# Reshaping an antibody against a helical protein surface

Our starting design is an antibody Fv, modelled against helices of a Leadbetterella byssophila protein annotated as viral A-type inclusion protein.

Target sequence: MKFLVWALSAFLFLSCASSNSETEELYNALVKGHDEVMPKSMAISSIRESMMKAVENAPEEKKNQALDISTRLLKAEDKMNTWMVEFGDAINGKEEDKLASYKKLHEEITQLKEDTETAIADAKALTAEFQ

Starting design: VH: EVQLQESGPSLVKPSQTLSLTCSVTGDSVTSDFWSWIRKFPGNKLEYMGYINDEGDTKYHPSLKSRISITRDTSKNQHYLQLSSVTTEDTATYYCANFPGDYWGEGTLVTVSA VL: DIVLTQSPATLSVTPGDSVSLSCRASQSVYPFLHWYQQKSHESPRLLIKYINIRASGIPSRFSGSGSGTDFTLSINSVETEDFGMYFCQQIMSFPLTFGGGTKLEIK

Computed backbone of the complex, before any changes:
């Protein structure tokens, strides 16, 4: 009886400590994710403007390609703004919800970094064709 | 340890171009995001702009027509150029990383006839 | 542009006092707010990032709190090396902006 209760208590403590530690690690990863993506996201408007100017007199197929890339750039910029608001909401949320919220936000910022970088690279490549 | 040091003229005449250099040691100008910030007389701070790890820039809207931030990866330096200066551009100029863990010592630039 | 209003402009205290410095944003910036210290003849030093995370090497007497538009930097038992200027900065939206500063001075 005493050994079983002790083992259950120890297991619950380890589970709780691991969950809290994982939540703190995820929080720090979210902060790092913001610091990595935000300076790229803030440059989107200038990158998009340069691309749209570069293709102004280009063949129609290239103008359509630029419009597609522009849509991806604008979506990435909007997702960054939404992600930042959701991060603030998650920090203010219930403690029992934080681990799940932070995991979701971590997946989102990881994908957003890739989407942002890819859209920027495509925009720069198209711009370079007409410089 | 990352260290930043500003260098350039301490006196610039109105209408000229202010040119400053930030020298970086302990990191690469291609591995972080490098900012220019200035502090006016009266302790007002202004975030002027940055250059990111891919060479892209973003500038304060009030400076957009006059500012250029560039880098030279071979010298591990980044640069500020501010054209058409007036006495209102008199300030202490700092380089820093984003999000602001490392700052240079700052350099006072006076714009005076 | 997001305006950060710091108050008071000057705070005169005796070493050992505990103080709170206020930063109010014109719109929500939570949690994208930082605090800097700048002593006389020195560069700004990052104290607190993301409202309440102490930067590396910052003593535990410094803490941050707040939500929405109202933010506070607290210094528990001010030491003589703490006198100087304190600035808040928002990194929610470009242009990135600083508050006007609070001067912490010896009474």

H: and L: mark the antibody's heavy and light chains, target residues have no prefix, and numbering is sequential along each chain. The heavy chain sits around Pro39 and Met42, reaching Lys40 and Lys124 with acidic side chains. The light chain covers His34 and the stretch from Met84 to Asn92. All structures and binding effects here are computed estimates, untested by experiment.

## H:F33Y and L:I53Q

For H:F33Y with L:I53Q, the prediction is greatly weakened binding relative to the start. H:Phe33 in CDR-H1 lies against Glu36 and Pro39, and L:Ile53 in CDR-L2 against Tyr27. Both replacements add polarity, but the mutant finds no reliable placement, so contacts cannot tell us why it suffers. The start remains the current lead.

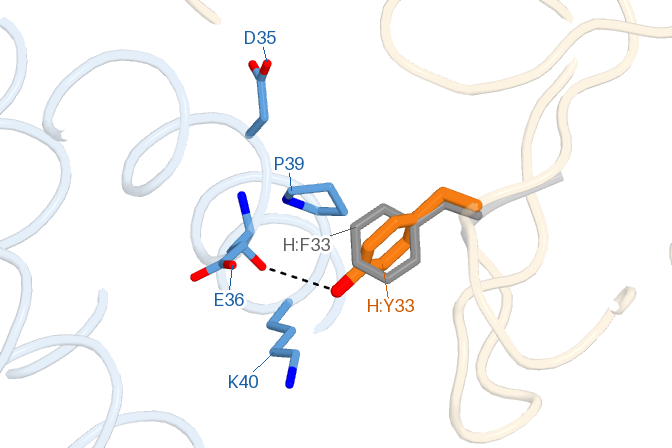
H:F33Y near Glu36 and Pro39, with the old side chain gray, the new one orange and target residues blue. These views use one predicted model apiece and draw its polar contacts as dashes; the discussion ignores those that don't recur across predictions.

## L:F32M

Predicted binding after L:F32M is much weaker. L:Phe32 in CDR-L1 fits against His34, Met84 and Phe87. Methionine keeps the first two but misses Phe87, and across the interface H:Glu54 loses Lys40 and Lys124. A flexible chain probably cannot replace the flat ring's aromatic packing. We keep phenylalanine.

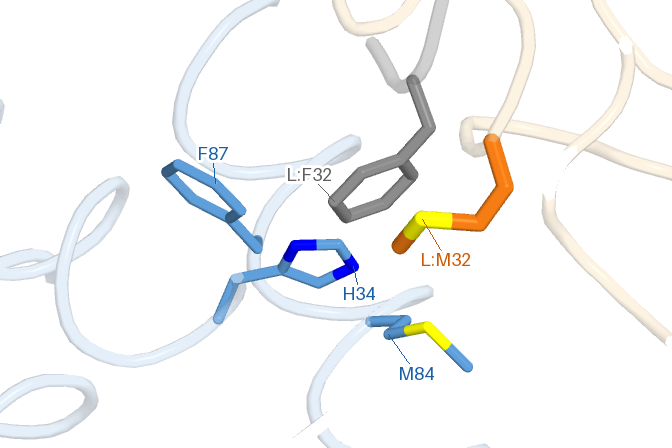
L:F32M beside His34, Met84 and Phe87.

## H:F33Y and L:P31Y

The H:F33Y, L:P31Y mutant appears a far weaker binder in the model. Compact L:Pro31 rests on Phe87 and Ile91, where a tyrosine would need more room. With no dependable pose, we cannot check that. H:F33Y is common to this setback and the first, making it a suspect, and we take neither mutation.

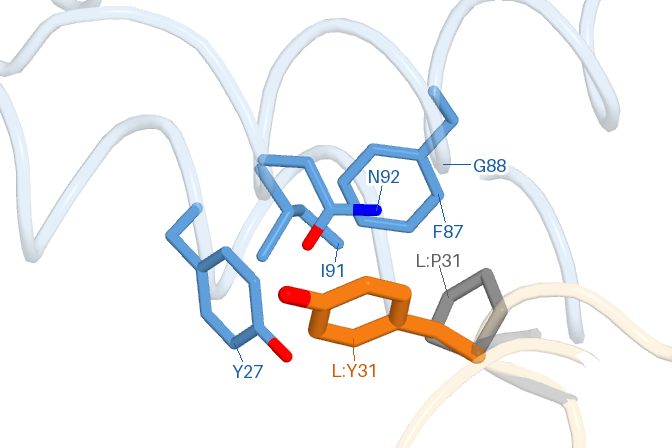
L:P31Y overlaid on the earlier design's pose, near Phe87, Gly88 and Ile91.

## H:F98W and L:I53Q

H:F98W with L:I53Q likely favors complex formation. In CDR-H3, H:Phe98 touches Asp35 and Pro39. The larger tryptophan spreads over Met38, Pro39 and Met42, and its ring NH can supply the new hydrogen bond to the Asp35 backbone. L:Gln53 keeps Tyr27 and adds a hydrogen bond to Asn28.

Either could explain the gain, and both enter the current lead. Since glutamine is acceptable here, suspicion of H:F33Y grows.

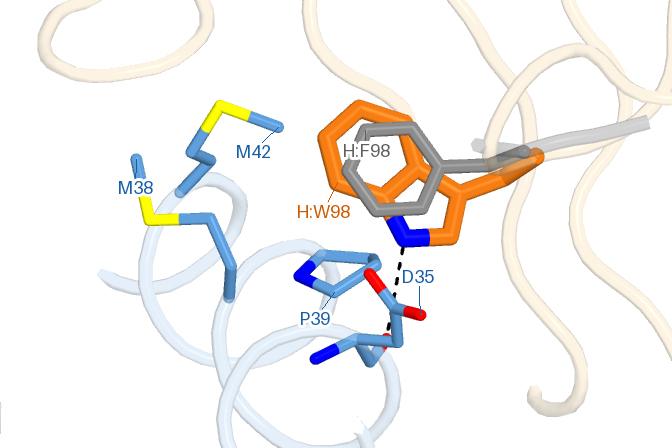
H:F98W among Asp35, Met38, Pro39 and Met42.

## H:D53N and L:Q53E

With H:D53N and L:Q53E, our predicted verdict is essentially no change. In the current lead, H:Asp53 in CDR-H2 has no persistent target contact, and neither does its replacement. L:Glu53 stays against Tyr27 and hydrogen-bonds to it instead of Asn28. Trading one polar partner for another may be roughly even, and we leave both mutations behind.

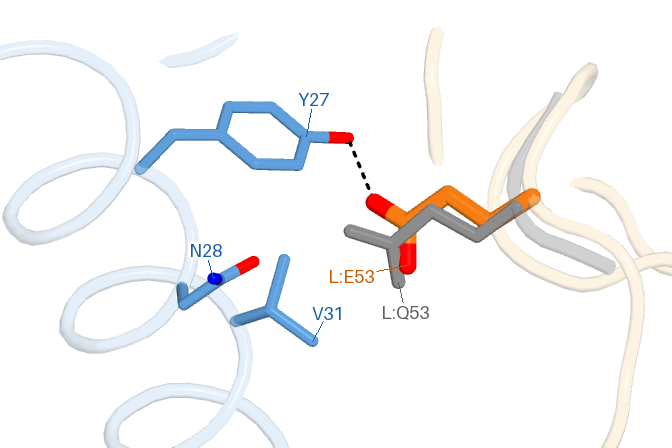
L:Q53E near Tyr27, Asn28 and Val31.

## L:I91T

Binding after L:I91T is expected to be far weaker. L:Ile91 in CDR-L3 leans on His34, and the mutant yields no trustworthy pose. Threonine is smaller and polar, so it may remove hydrophobic support for that histidine or for the loop itself. Isoleucine stays.

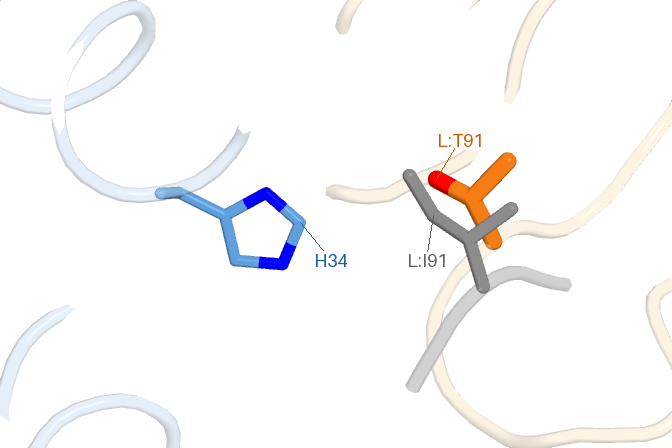
L:I91T next to His34.

## H:D56T and L:Y30H

Modelled with the target, the H:D56T, L:Y30H mutant seems a weaker binder. H:Asp56 in CDR-H2 touches Ile47 and forms a salt bridge with Lys124, whereas neutral threonine offers only a hydrogen bond to that lysine. H:Glu54 loses its bridge to Lys124 too.

In CDR-L1, histidine gives up L:Tyr30's packing on Ile91 for hydrogen bonds to Asn92 and the Gly88 backbone. Lost charge pairing or lost hydrophobic contact could be responsible. The current lead stands.

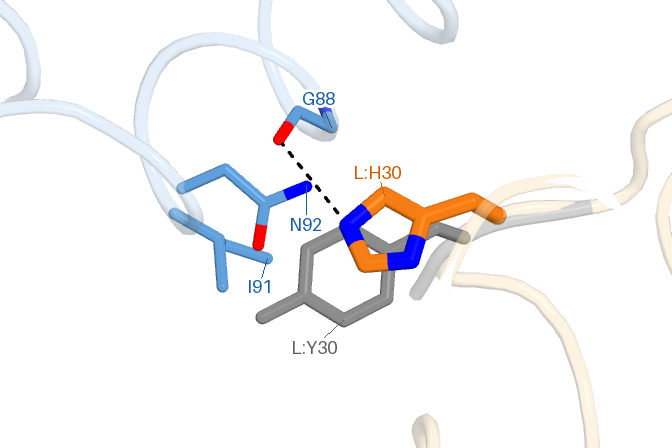
L:Y30H beside Gly88, Ile91 and Asn92.

## H:D32G and L:M92F

H:D32G with L:M92F is predicted to favor the complex. H:32 in CDR-H1 has no steady hold on the target as either residue, though glycine could alter the loop's shape. At L:92 in CDR-L3, phenylalanine takes over methionine's contact with Met84, and aromatic rings often pack well against methionine sulfur. Meanwhile H:Glu54 switches its salt bridge from Lys124 to Lys40. We cannot divide the credit, and both mutations join the current lead.

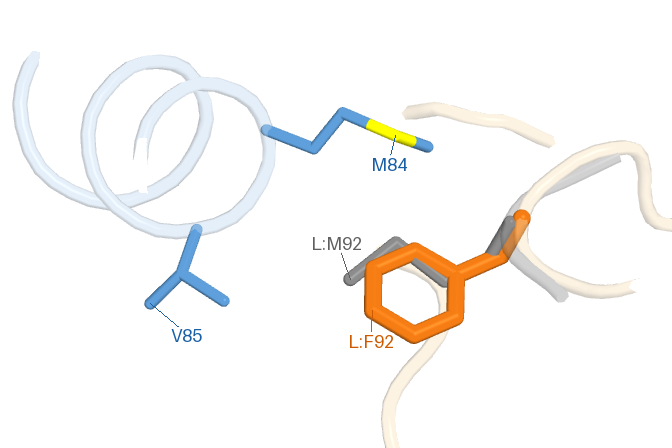
L:M92F near Met84 and Val85.

## L:Y30G and L:F94L

For L:Y30G with L:F94L, the computed result is sharply weakened binding. L:Tyr30 covers Gly88, Ile91 and Asn92, while glycine merely grazes Gly88. Leucine at L:94 in CDR-L3 still meets Met42, although H:Lys58 loses its hydrogen bond to that residue's backbone. Removing the tyrosine ring is the more visible loss, but either mutation may contribute. We discard both.

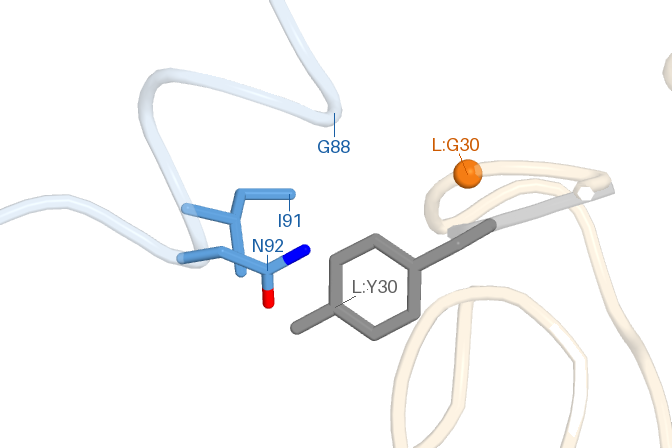
L:Y30G opposite Gly88, Ile91 and Asn92.

## L:F92V

After L:F92V, modelled binding is much weaker. Phenylalanine sits against Met84, whereas valine only brushes Met84 and Met38. Being hydrophobic seems insufficient here: the side chain probably needs the reach that methionine and phenylalanine share. We retain L:Phe92.

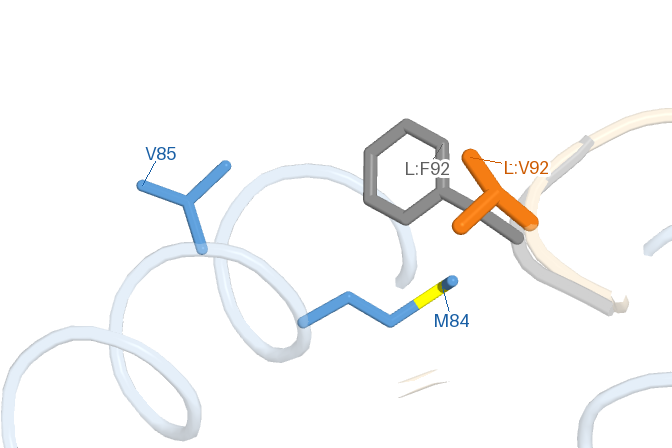
L:F92V facing Met84 and Val85.

## H:F33S

The H:F33S mutant looks like a stronger binder in the modelled complex. Serine preserves phenylalanine's contact with Pro39, while H:Asn52 now also settles against Pro39 and H:Asp56 against Lys124. A smaller side chain may let CDR-H2 approach more closely. That would also fit the poor predictions for both mutants carrying the bulkier tyrosine. This becomes the current lead.

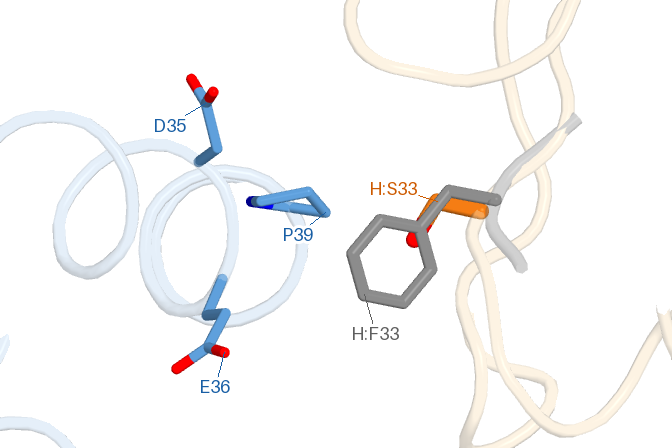
H:F33S near Asp35, Glu36 and Pro39.

## H:W98F and L:N52S

H:W98F with L:N52S likely leaves complex formation about the same. Phenylalanine packs against Asp35, Met38 and Pro39, giving up Met42 and the backbone hydrogen bond. In CDR-L2, L:Asn52 only skims Tyr27, and serine makes no lasting contact. Either ring may therefore serve at H:98, which cautions us against crediting the earlier gain to tryptophan alone. The current lead is unchanged.

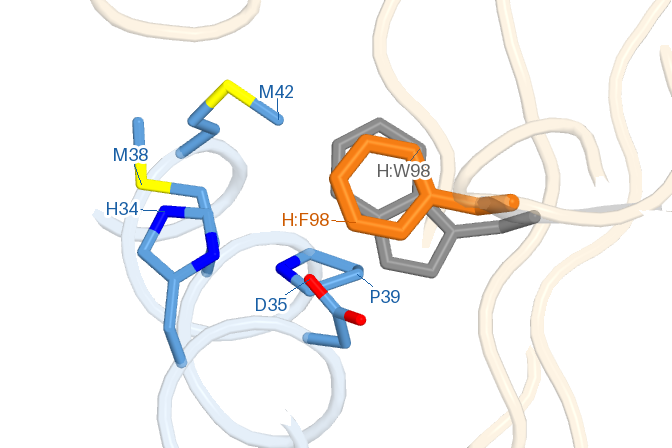
H:W98F among Asp35, Met38, Pro39 and Met42.

## L:Y50L

For L:Y50L, the prediction is binding level with the current lead. L:Tyr50 in CDR-L2 touches Val31 and Asp35 and hydrogen-bonds to His34 and Asp35. Leucine keeps only Val31, and L:Ile91 loses His34 as well. The contacts do not explain this tolerance, though hydrogen bonds that replace bonds to water often bring little net gain. We stay with tyrosine.

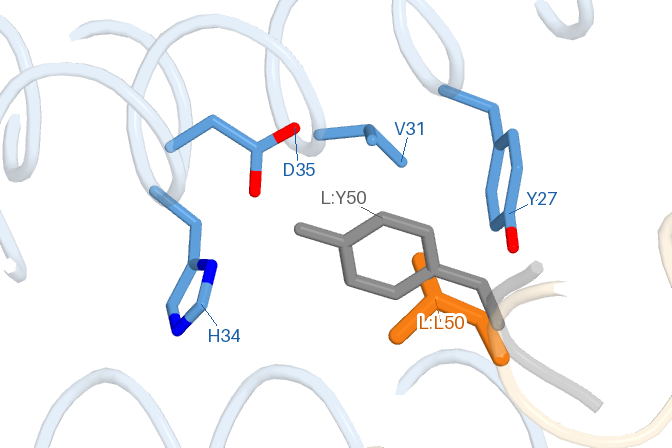
L:Y50L near Val31, His34 and Asp35.

## L:F92Y

Expected binding after L:F92Y is about the same. In the current lead, phenylalanine contacts Met84 and Val85. Tyrosine keeps Met84, and its hydroxyl finds no target partner. A long side chain reaching Met84 again seems to be what counts, and phenylalanine remains.

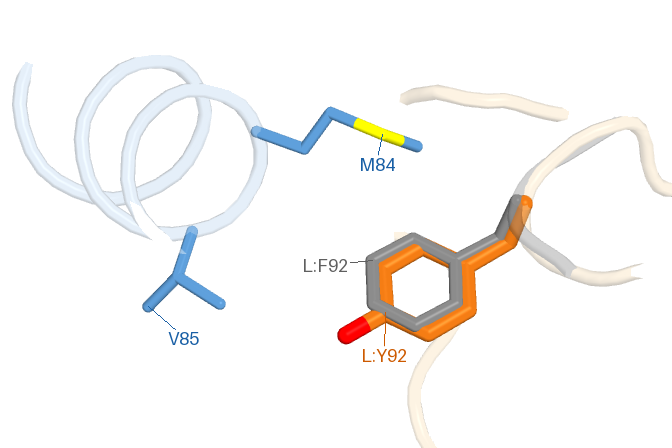
L:F92Y beside Met84 and Val85.

## H:E54K and L:Y30K

In the model, the H:E54K, L:Y30K mutant appears to bind more weakly. H:Glu54 in CDR-H2 pairs with Lys40 but lies near the like-charged Glu117. Lysine removes both the repulsion and the salt bridge, keeping the backbone hydrogen bond to Lys124.

L:Lys30 retains Ile91 and hydrogen-bonds to Asn92, but leaves Gly88. The cost could come from a positive charge among target lysines, from losing the ring, or both. Neither mutation is kept.

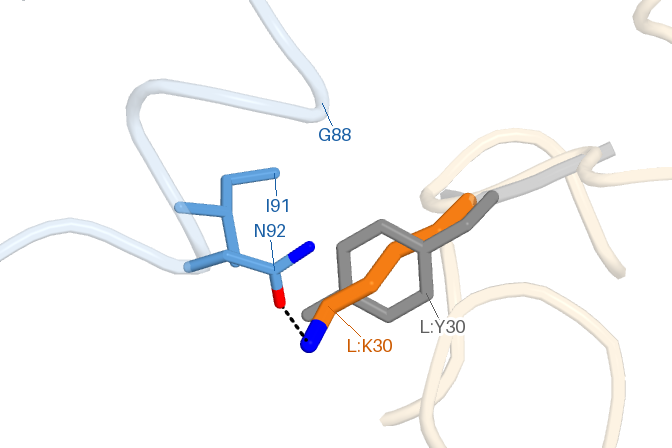
L:Y30K near Gly88, Ile91 and Asn92.

## L:P31S and L:F94P

L:P31S with L:F94P likely disfavors complex formation. Serine gains hydrogen bonds to Asn92 and the Gly88 backbone, but loses proline's contact with Phe87 and may loosen CDR-L1. Proline at L:94 still touches Met42, yet H:Lys58 loses its backbone hydrogen bond there, as in the mutant carrying L:F94L. The new polar contacts apparently do not offset the losses, and we keep the current lead.

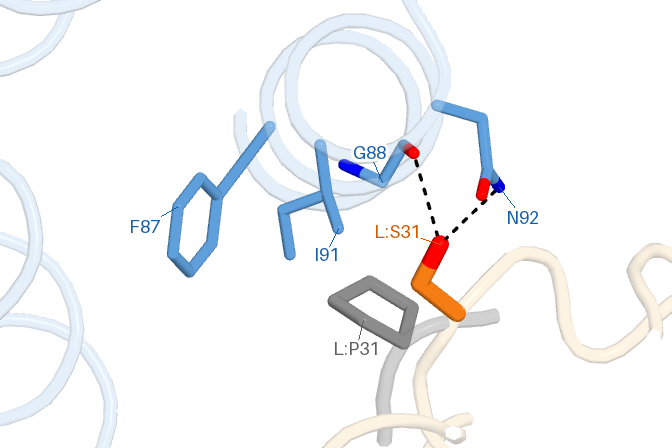
L:P31S among Phe87, Gly88, Ile91 and Asn92.

## What this target wants from a binder

The best design carries H:D32G, H:F33S, H:F98W, L:I53Q and L:M92F. It has a confidently modelled interface and is predicted to bind far better than the start.

Final design: VH: EVQLQESGPSLVKPSQTLSLTCSVTGDSVTSGSWSWIRKFPGNKLEYMGYINDEGDTKYHPSLKSRISITRDTSKNQHYLQLSSVTTEDTATYYCANWPGDYWGEGTLVTVSA VL: DIVLTQSPATLSVTPGDSVSLSCRASQSVYPFLHWYQQKSHESPRLLIKYINQRASGIPSRFSGSGSGTDFTLSINSVETEDFGMYFCQQIFSFPLTFGGGTKLEIK

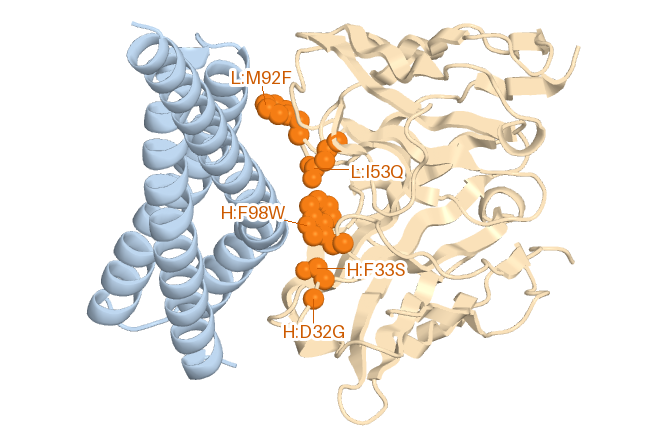
The whole final complex, with the target pale blue, the binder pale orange and side chains that differ from the start as orange spheres.

On the light chain, the predictions favor well-fitted hydrophobic side chains: L:Phe32 against His34, Met84 and Phe87, isoleucine at L:91, and a long side chain, such as phenylalanine or tyrosine, at L:92. They also support keeping L:Tyr30, L:Pro31 and L:Phe94, although these change only in double mutants. L:50 and L:53 appear more forgiving.

On the heavy chain, they favor a small residue at H:33 and an aromatic ring at H:98 over Met38 and Pro39. H:Tyr50 and H:Lys58 grip the backbone around Pro39 and Met42 but are never varied. Acidic H:Glu54 and H:Asp56 appear to suit Lys40 and Lys124, again on evidence from paired mutations.

The predictions argue against tyrosine at H:33, removing those acidic charges, losing the ring at L:32, shrinking L:91 or L:92, and giving up close packing merely to add hydrogen bonds.